# Nanobody mutations against a GCN5-related N-acetyltransferase

The target is a GCN5-related N-acetyltransferase from Pseudomonadota.

Target sequence: MLSFYKAEINDATAIADLVNSAYRGESSRAGWTTEADILDGMRITTPEVAALIRRDDAFVLVGVLRDQIVACVACEHNENTAKFGLVAVKPTLQNKGYGREMLMAAEAMTAREWRVAGFYLSVITLRTELIEFYERLGFERSGQFEDFPVNPTLWQPKVPALALEYLVKLIRR

Starting nanobody, numbered sequentially along the chain: QLQLVESGGGLVQAGGSMRLSCAASRNINIISMGWHRQAPGKQRELVAKIFIAFPTYADSVKGRFTISRDNTKNTVYLQMNSLKVEDTAVYYCAAYDSADEKTYWGQGTQVTVSS

This is the structural model for those sequences.
Amino acid sequence: MLSFYKAEINDATAIADLVNSAYRGESSRAGWTTEADILDGMRITTPEVAALIRRDDAFVLVGVLRDQIVACVACEHNENTAKFGLVAVKPTLQNKGYGREMLMAAEAMTAREWRVAGFYLSVITLRTELIEFYERLGFERSGQFEDFPVNPTLWQPKVPALALEYLVKLIRR
Amino acid sequence: QLQLVESGGGLVQAGGSMRLSCAASRNINIISMGWHRQAPGKQRELVAKIFIAFPTYADSVKGRFTISRDNTKNTVYLQMNSLKVEDTAVYYCAAYDSADEKTYWGQGTQVTVSS
């Protein structure tokens, strides 16, 4: 259903808008991935997306439906792993299997291009539905945690003691 | 500052097993941890390392050694099975902190495998 390509610099604004629409503010409430009750502000800026696209060890994979970017995953090569971040699906298109399709494409491309042993990502621990989504896709909770990053220019927590847990998926051979 | 203390080394017969432990002085979440070894007259070589849940092994120990971690105890382990005389070396615990761009080393523990 989706077609995929690696983002180019001129896609950076559309990707930032997509990510922010899925995670923050009133538009995100149309989907289930919203963080609007736990964080104010933005998730990412256009310059930050552009910086990711420029890296030699990273890319942003986009999913296109009817010529529109509707999904994305940022992929970063870290030793023998791929780190996923900025996993987003347009809020009005969530619950249609596009999130799974997007991650499967990212897994296949990074495994082929980077020969990684597995994948990891981080999830705010309060987002139990998102953790369950990743678990259905074969990710497992690692029991390894970090404090949520402090970045008052972009976001402000609405609840105390936000934390991230790392989820991992090994490539079975 | 990150301090590493190894334990568990000693003398073992070929074919035997031994478990090394490395206790860290602080939280080791998201820090890649590993074991290196150095035999007399040889260069220090990687034995195993683990990032989150992703182990990597030197070919010479693959299938015989297992690295694991317990982050609640800030400890990493090396389970060594089917030991060979050529496994005799000083084993060093290492932490590879990319945020500091530093490698932290323990003092080392001797493993001697007798025939």

All structures here are predictions, and every binding outcome is computed from their interfaces rather than measured.

## CDR1 and CDR2 against the target's strands

The first candidate, N29V, is predicted to weaken binding greatly. In the nanobody's CDR1, N29 hydrogen bonds to the backbone of target F145. Valine has no polar side-chain group to make that bond, which may be why this candidate cannot be placed reliably on the target.

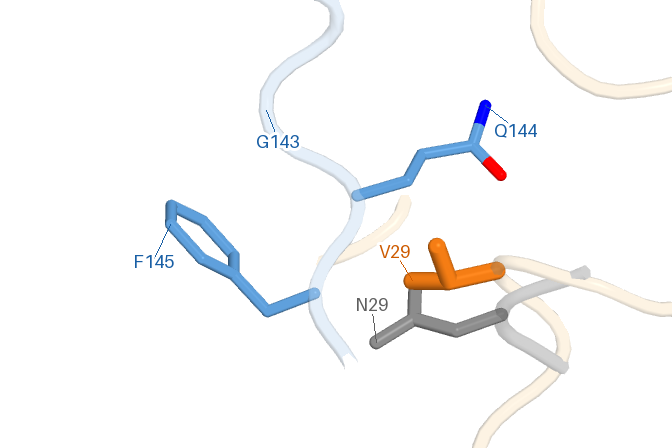
N29V is overlaid on the earlier pose near target G143, Q144 and F145, with the old side chain gray, the new one orange and target residues blue. Here and below, any dashes link polar atoms that lie close in one sampled model; only those that persist from model to model count as bonds in the text.

For N29W+F54N, the predicted effect is strongly negative. Besides replacing N29, it removes the F54 ring in CDR2, which rests against target T81, G118, Y120, V168 and L170. Small, polar asparagine seems a poor match for that largely nonpolar patch, but the pose is uncertain and either mutation could be responsible.

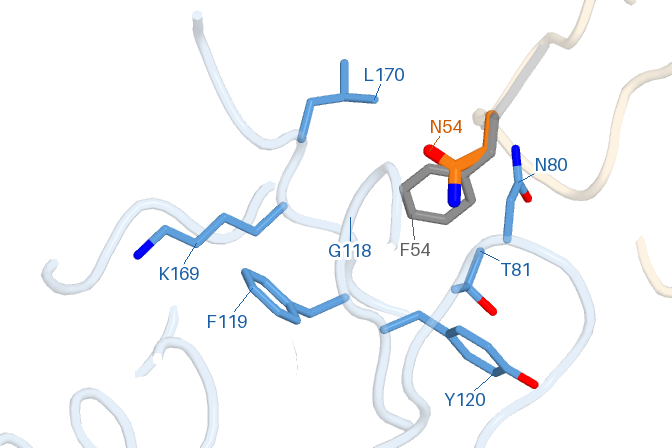
F54N is overlaid on the earlier pose beside target T81, G118, Y120 and L170.

N29D+F54V is predicted to destabilize the complex severely. Aspartate resembles asparagine in shape but lacks its hydrogen-bond donor, while valine is nonpolar like phenylalanine but has less reach. No dependable pose emerges, and the two effects cannot be separated.

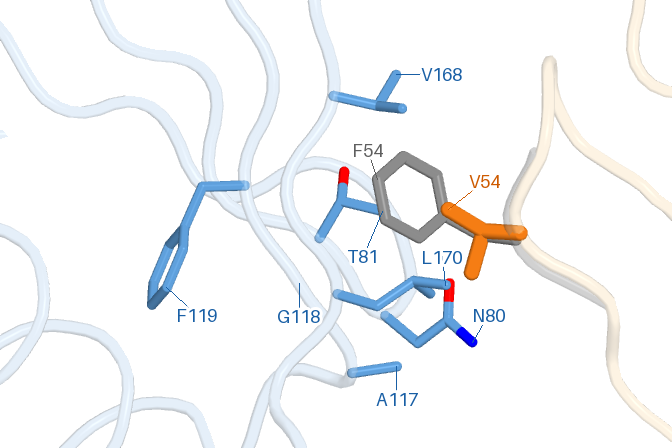
F54V is superimposed on the earlier pose near target T81, G118, V168 and L170.

With I30N+I52E, predicted binding is sharply reduced. Both binder isoleucines lie against target Y166, and I52 also touches Y120 and hydrogen bonds through its backbone to Q144. An amide and a charged group would probably cover those aromatic rings poorly, though their actual contacts are unresolved.

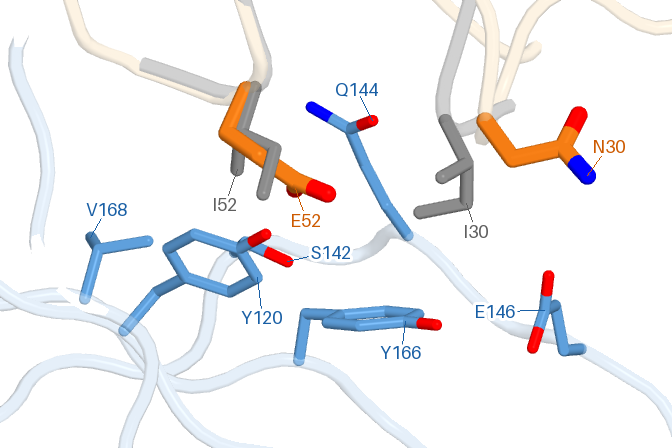
I30N+I52E is overlaid on the earlier pose with target Y120, Q144, E146 and Y166.

## The nonpolar side chains of CDR2

F54L, still made on the starting design, has a large negative predicted effect. This candidate isolates position 54, and it yields no convincing pose even though leucine is hydrophobic. The target patch around Y120, V168 and L170 may need the broad, flat surface of a ring.

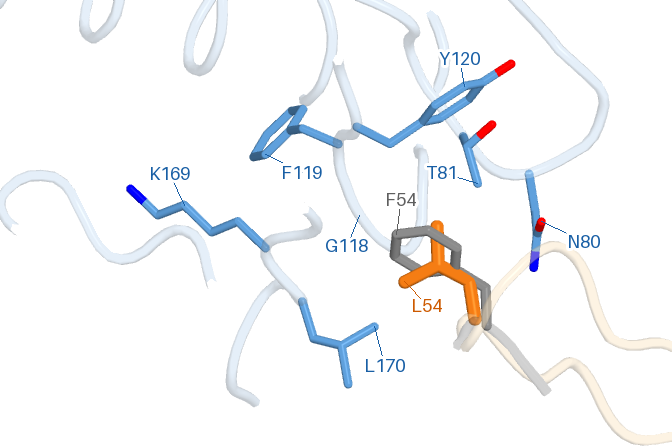
F54L is shown with target T81, G118, Y120 and L170.

Predicted binding is also much reduced by F54Q. Glutamine offers a flexible, polar side chain to the surface that phenylalanine covered. Its placement is unclear, but losing the ring is a plausible cause shared with F54L.

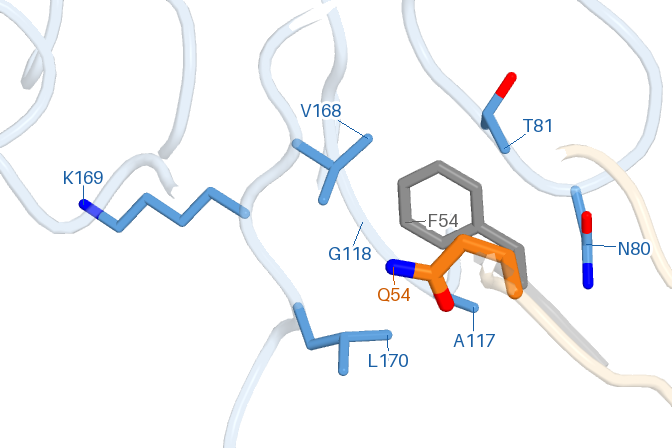
F54Q is laid over the earlier pose near target T81, G118, V168 and L170.

I52F is predicted to weaken binding. The binder's I52 sits against target Y120 and Y166, so another aromatic ring might seem a natural partner, yet the complex becomes uncertain. Phenylalanine may be too bulky for the space.

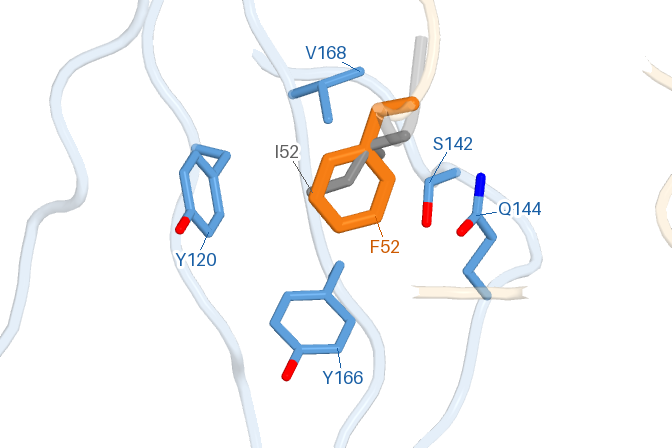
I52F is shown among target Y120, Q144, Y166 and V168.

The predicted effect of I52T is negative as well. Threonine keeps isoleucine's branching but is shorter and more polar, so it probably packs less well on the two target tyrosines. No reliable pose confirms this, and the starting nanobody remains the best design so far.

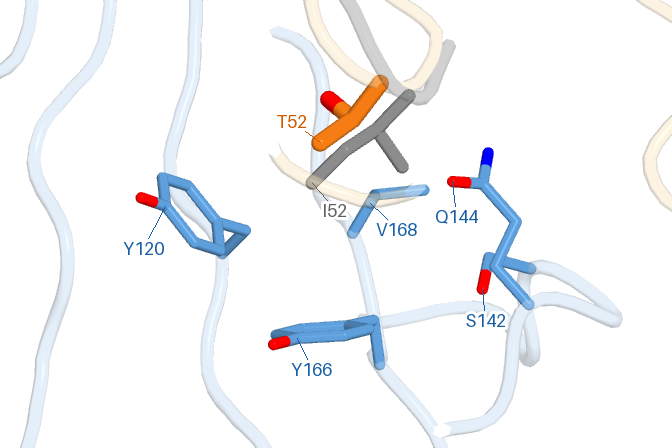
I52T appears beside target Y120, Q144, Y166 and V168.

## The target segment from S142 to F145

I30V+A53K is predicted to strengthen binding greatly. Binder I30 lay against target Y166, whereas V30 makes a backbone hydrogen bond to Q144. In CDR2, A53 only grazed target Q144, V168 and L170, while the longer K53 rests on S142.

Contacts shift elsewhere too. Binder N27 gains hydrogen bonds to target Q144 and the G143 backbone, and binder I28 settles against F145. The earlier hydrogen bonds from binder N29, I52 and T56, to target F145, Q144 and N80 respectively, are lost. CDR1 seems to find a better fit along this segment, although neither mutation can be credited alone. Both are carried forward.

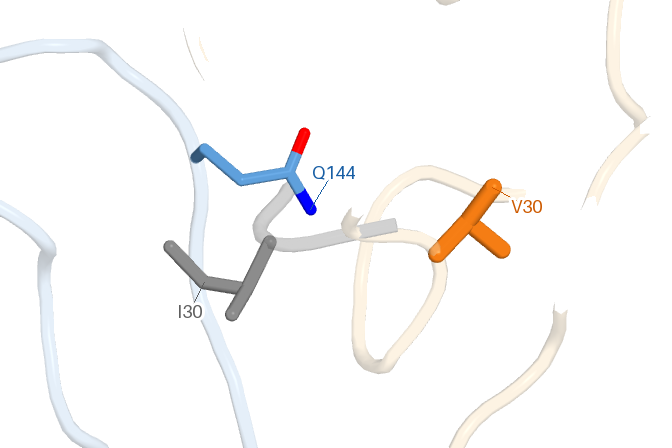
I30V is shown near target Q144, with the old binder laid onto the new pose.

## CDR2 from position 49 to 55

Added to this new design, P55S is predicted to destabilize the complex markedly. Binder P55 only brushes target N80, so direct contacts do not explain the result, and the serine candidate has no trustworthy pose. Proline restricts the backbone and may help hold the neighboring F54 in place.

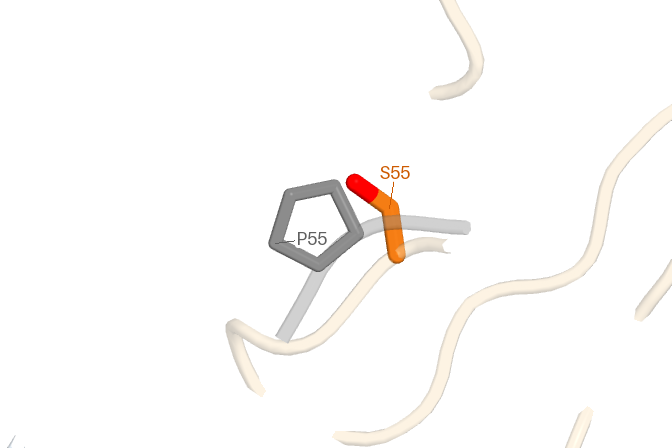
P55S is shown with no target residue close enough to be drawn.

I52M leaves predicted binding much reduced. In the best design so far, I52 nestles against target Y120, Y166 and V168, while methionine's contacts cannot be established. Since methionine is nonpolar but unbranched and flexible, this result joins I52F and I52T in suggesting a need for isoleucine's particular shape.

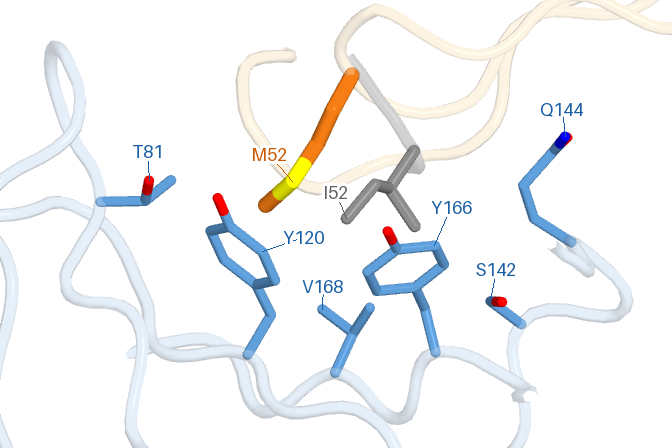
I52M is shown with target Y120, Q144, Y166 and V168.

With K49N, predicted binding is improved. Binder K49 formed a salt bridge with target E79, whereas N49 makes no lasting contact with the target. Meanwhile, the nanobody's framework residue N71 gains a hydrogen bond to the backbone of target G143. Salt bridges can contribute little because both charges must shed water, and releasing this one may let the nanobody sit better elsewhere. K49N is kept alongside I30V+A53K.

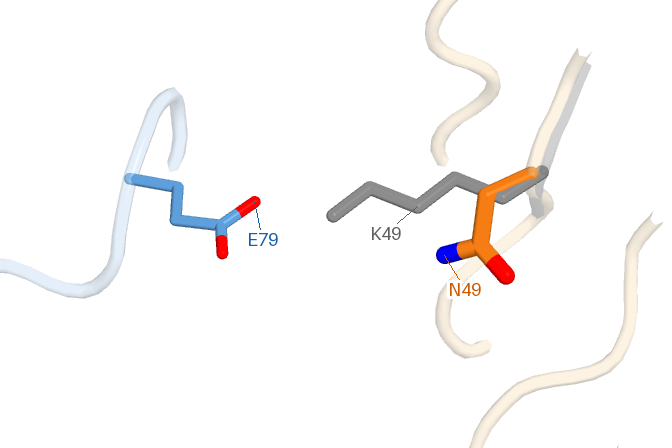
K49N is shown with target E79.

## The CDRs along Q144 to D147 and the neighboring strands

V30Y+S98N has a strongly negative predicted effect. The backbone of binder V30 bonds to target Q144, and S98 in CDR3 hydrogen bonds to target E146. A large tyrosine might crowd CDR1, or asparagine might disrupt the serine's bond, but the candidate's pose is too uncertain to tell.

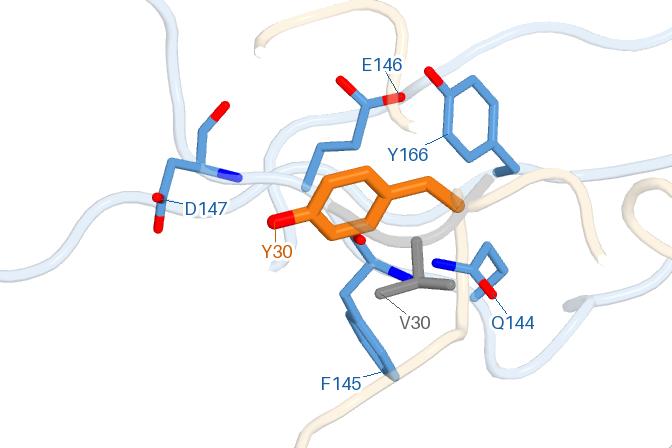
V30Y is overlaid on the earlier pose near target Q144, F145, E146 and Y166.

F54I is predicted to weaken binding substantially. The binder's phenylalanine still spans target T81, G118, Y120, V168 and L170, and with isoleucine there is no clear docking arrangement. As with leucine, an aliphatic side chain apparently cannot stand in for the ring.

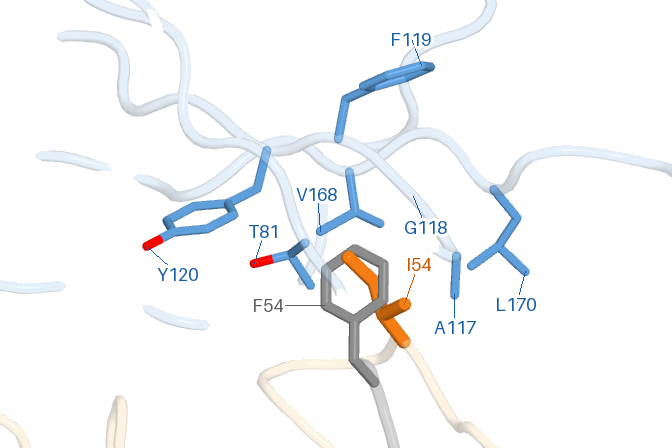
F54I appears with target T81, G118, Y120, V168 and L170.

Predicted binding is greatly reduced for N29H+I52L. Binder N29 now pairs backbone to backbone with target F145 and hydrogen bonds to both the backbone and side chain of D147, while binder I52 lies against Y120 and Y166. Histidine's bulk or leucine's different branching could disturb these contacts, but neither is tested alone and the new pose is unresolved.

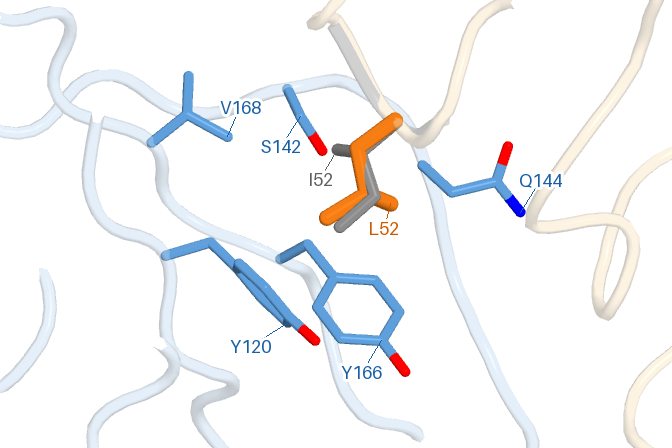
I52L is superimposed on the earlier pose beside target Y120, Y166 and V168.

F54L, this time on the design carrying I30V+K49N+A53K, is predicted to destabilize the complex severely. Giving up the ring's contacts around target Y120 and L170 again leaves no reliable placement. The preference for phenylalanine thus holds in both backgrounds, and F54 stays.

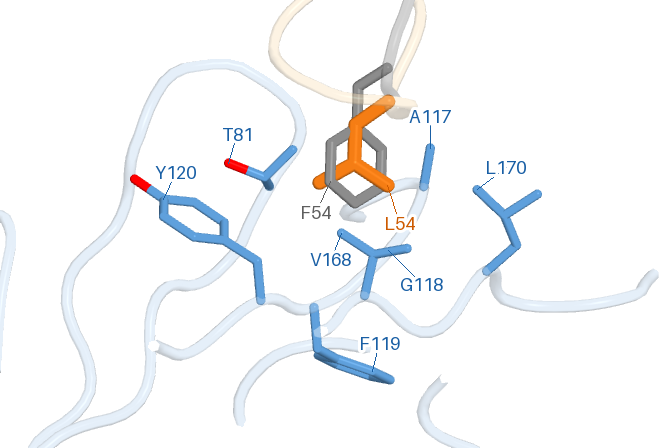
F54L is shown against target T81, G118, Y120, V168 and L170.

## The whole interface

The best design overall carries I30V+K49N+A53K. Its interface is confidently modelled, and its predicted binding is greatly improved over the start.

Final sequence: QLQLVESGGGLVQAGGSMRLSCAASRNINVISMGWHRQAPGKQRELVANIFIKFPTYADSVKGRFTISRDNTKNTVYLQMNSLKVEDTAVYYCAAYDSADEKTYWGQGTQVTVSS

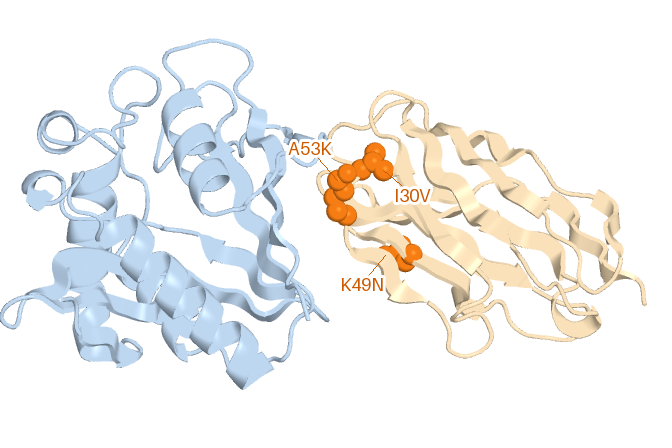
The final complex has the target in pale blue, the nanobody in pale orange and the side chains of I30V+K49N+A53K as orange spheres.

The predictions favor a binder that covers the target's nonpolar strand surface with closely fitting side chains. That means an aromatic F54 over target T81, G118, Y120, V168 and L170, and a branched, nonpolar I52 against Y120 and Y166. Binder F51 and I31 add packing on target Y120 and Y166, respectively.

Along target S142 to D147, the models favor hydrogen bonds, many involving backbone atoms. Binder N27, N29, R69, N71 and S98 supply polar groups there, together with the V30 backbone, while I28 adds packing. The smaller V30 and longer K53 are favored as a pair, and neutral asparagine is preferred to lysine at position 49 despite the lost salt bridge.

The predictions argue against replacing F54, I52 or P55, and at the first two even the hydrophobic substitutes tried fare poorly. They also favor keeping N29 and avoiding bulky or polar residues at position 30, though much of that evidence comes from paired mutations.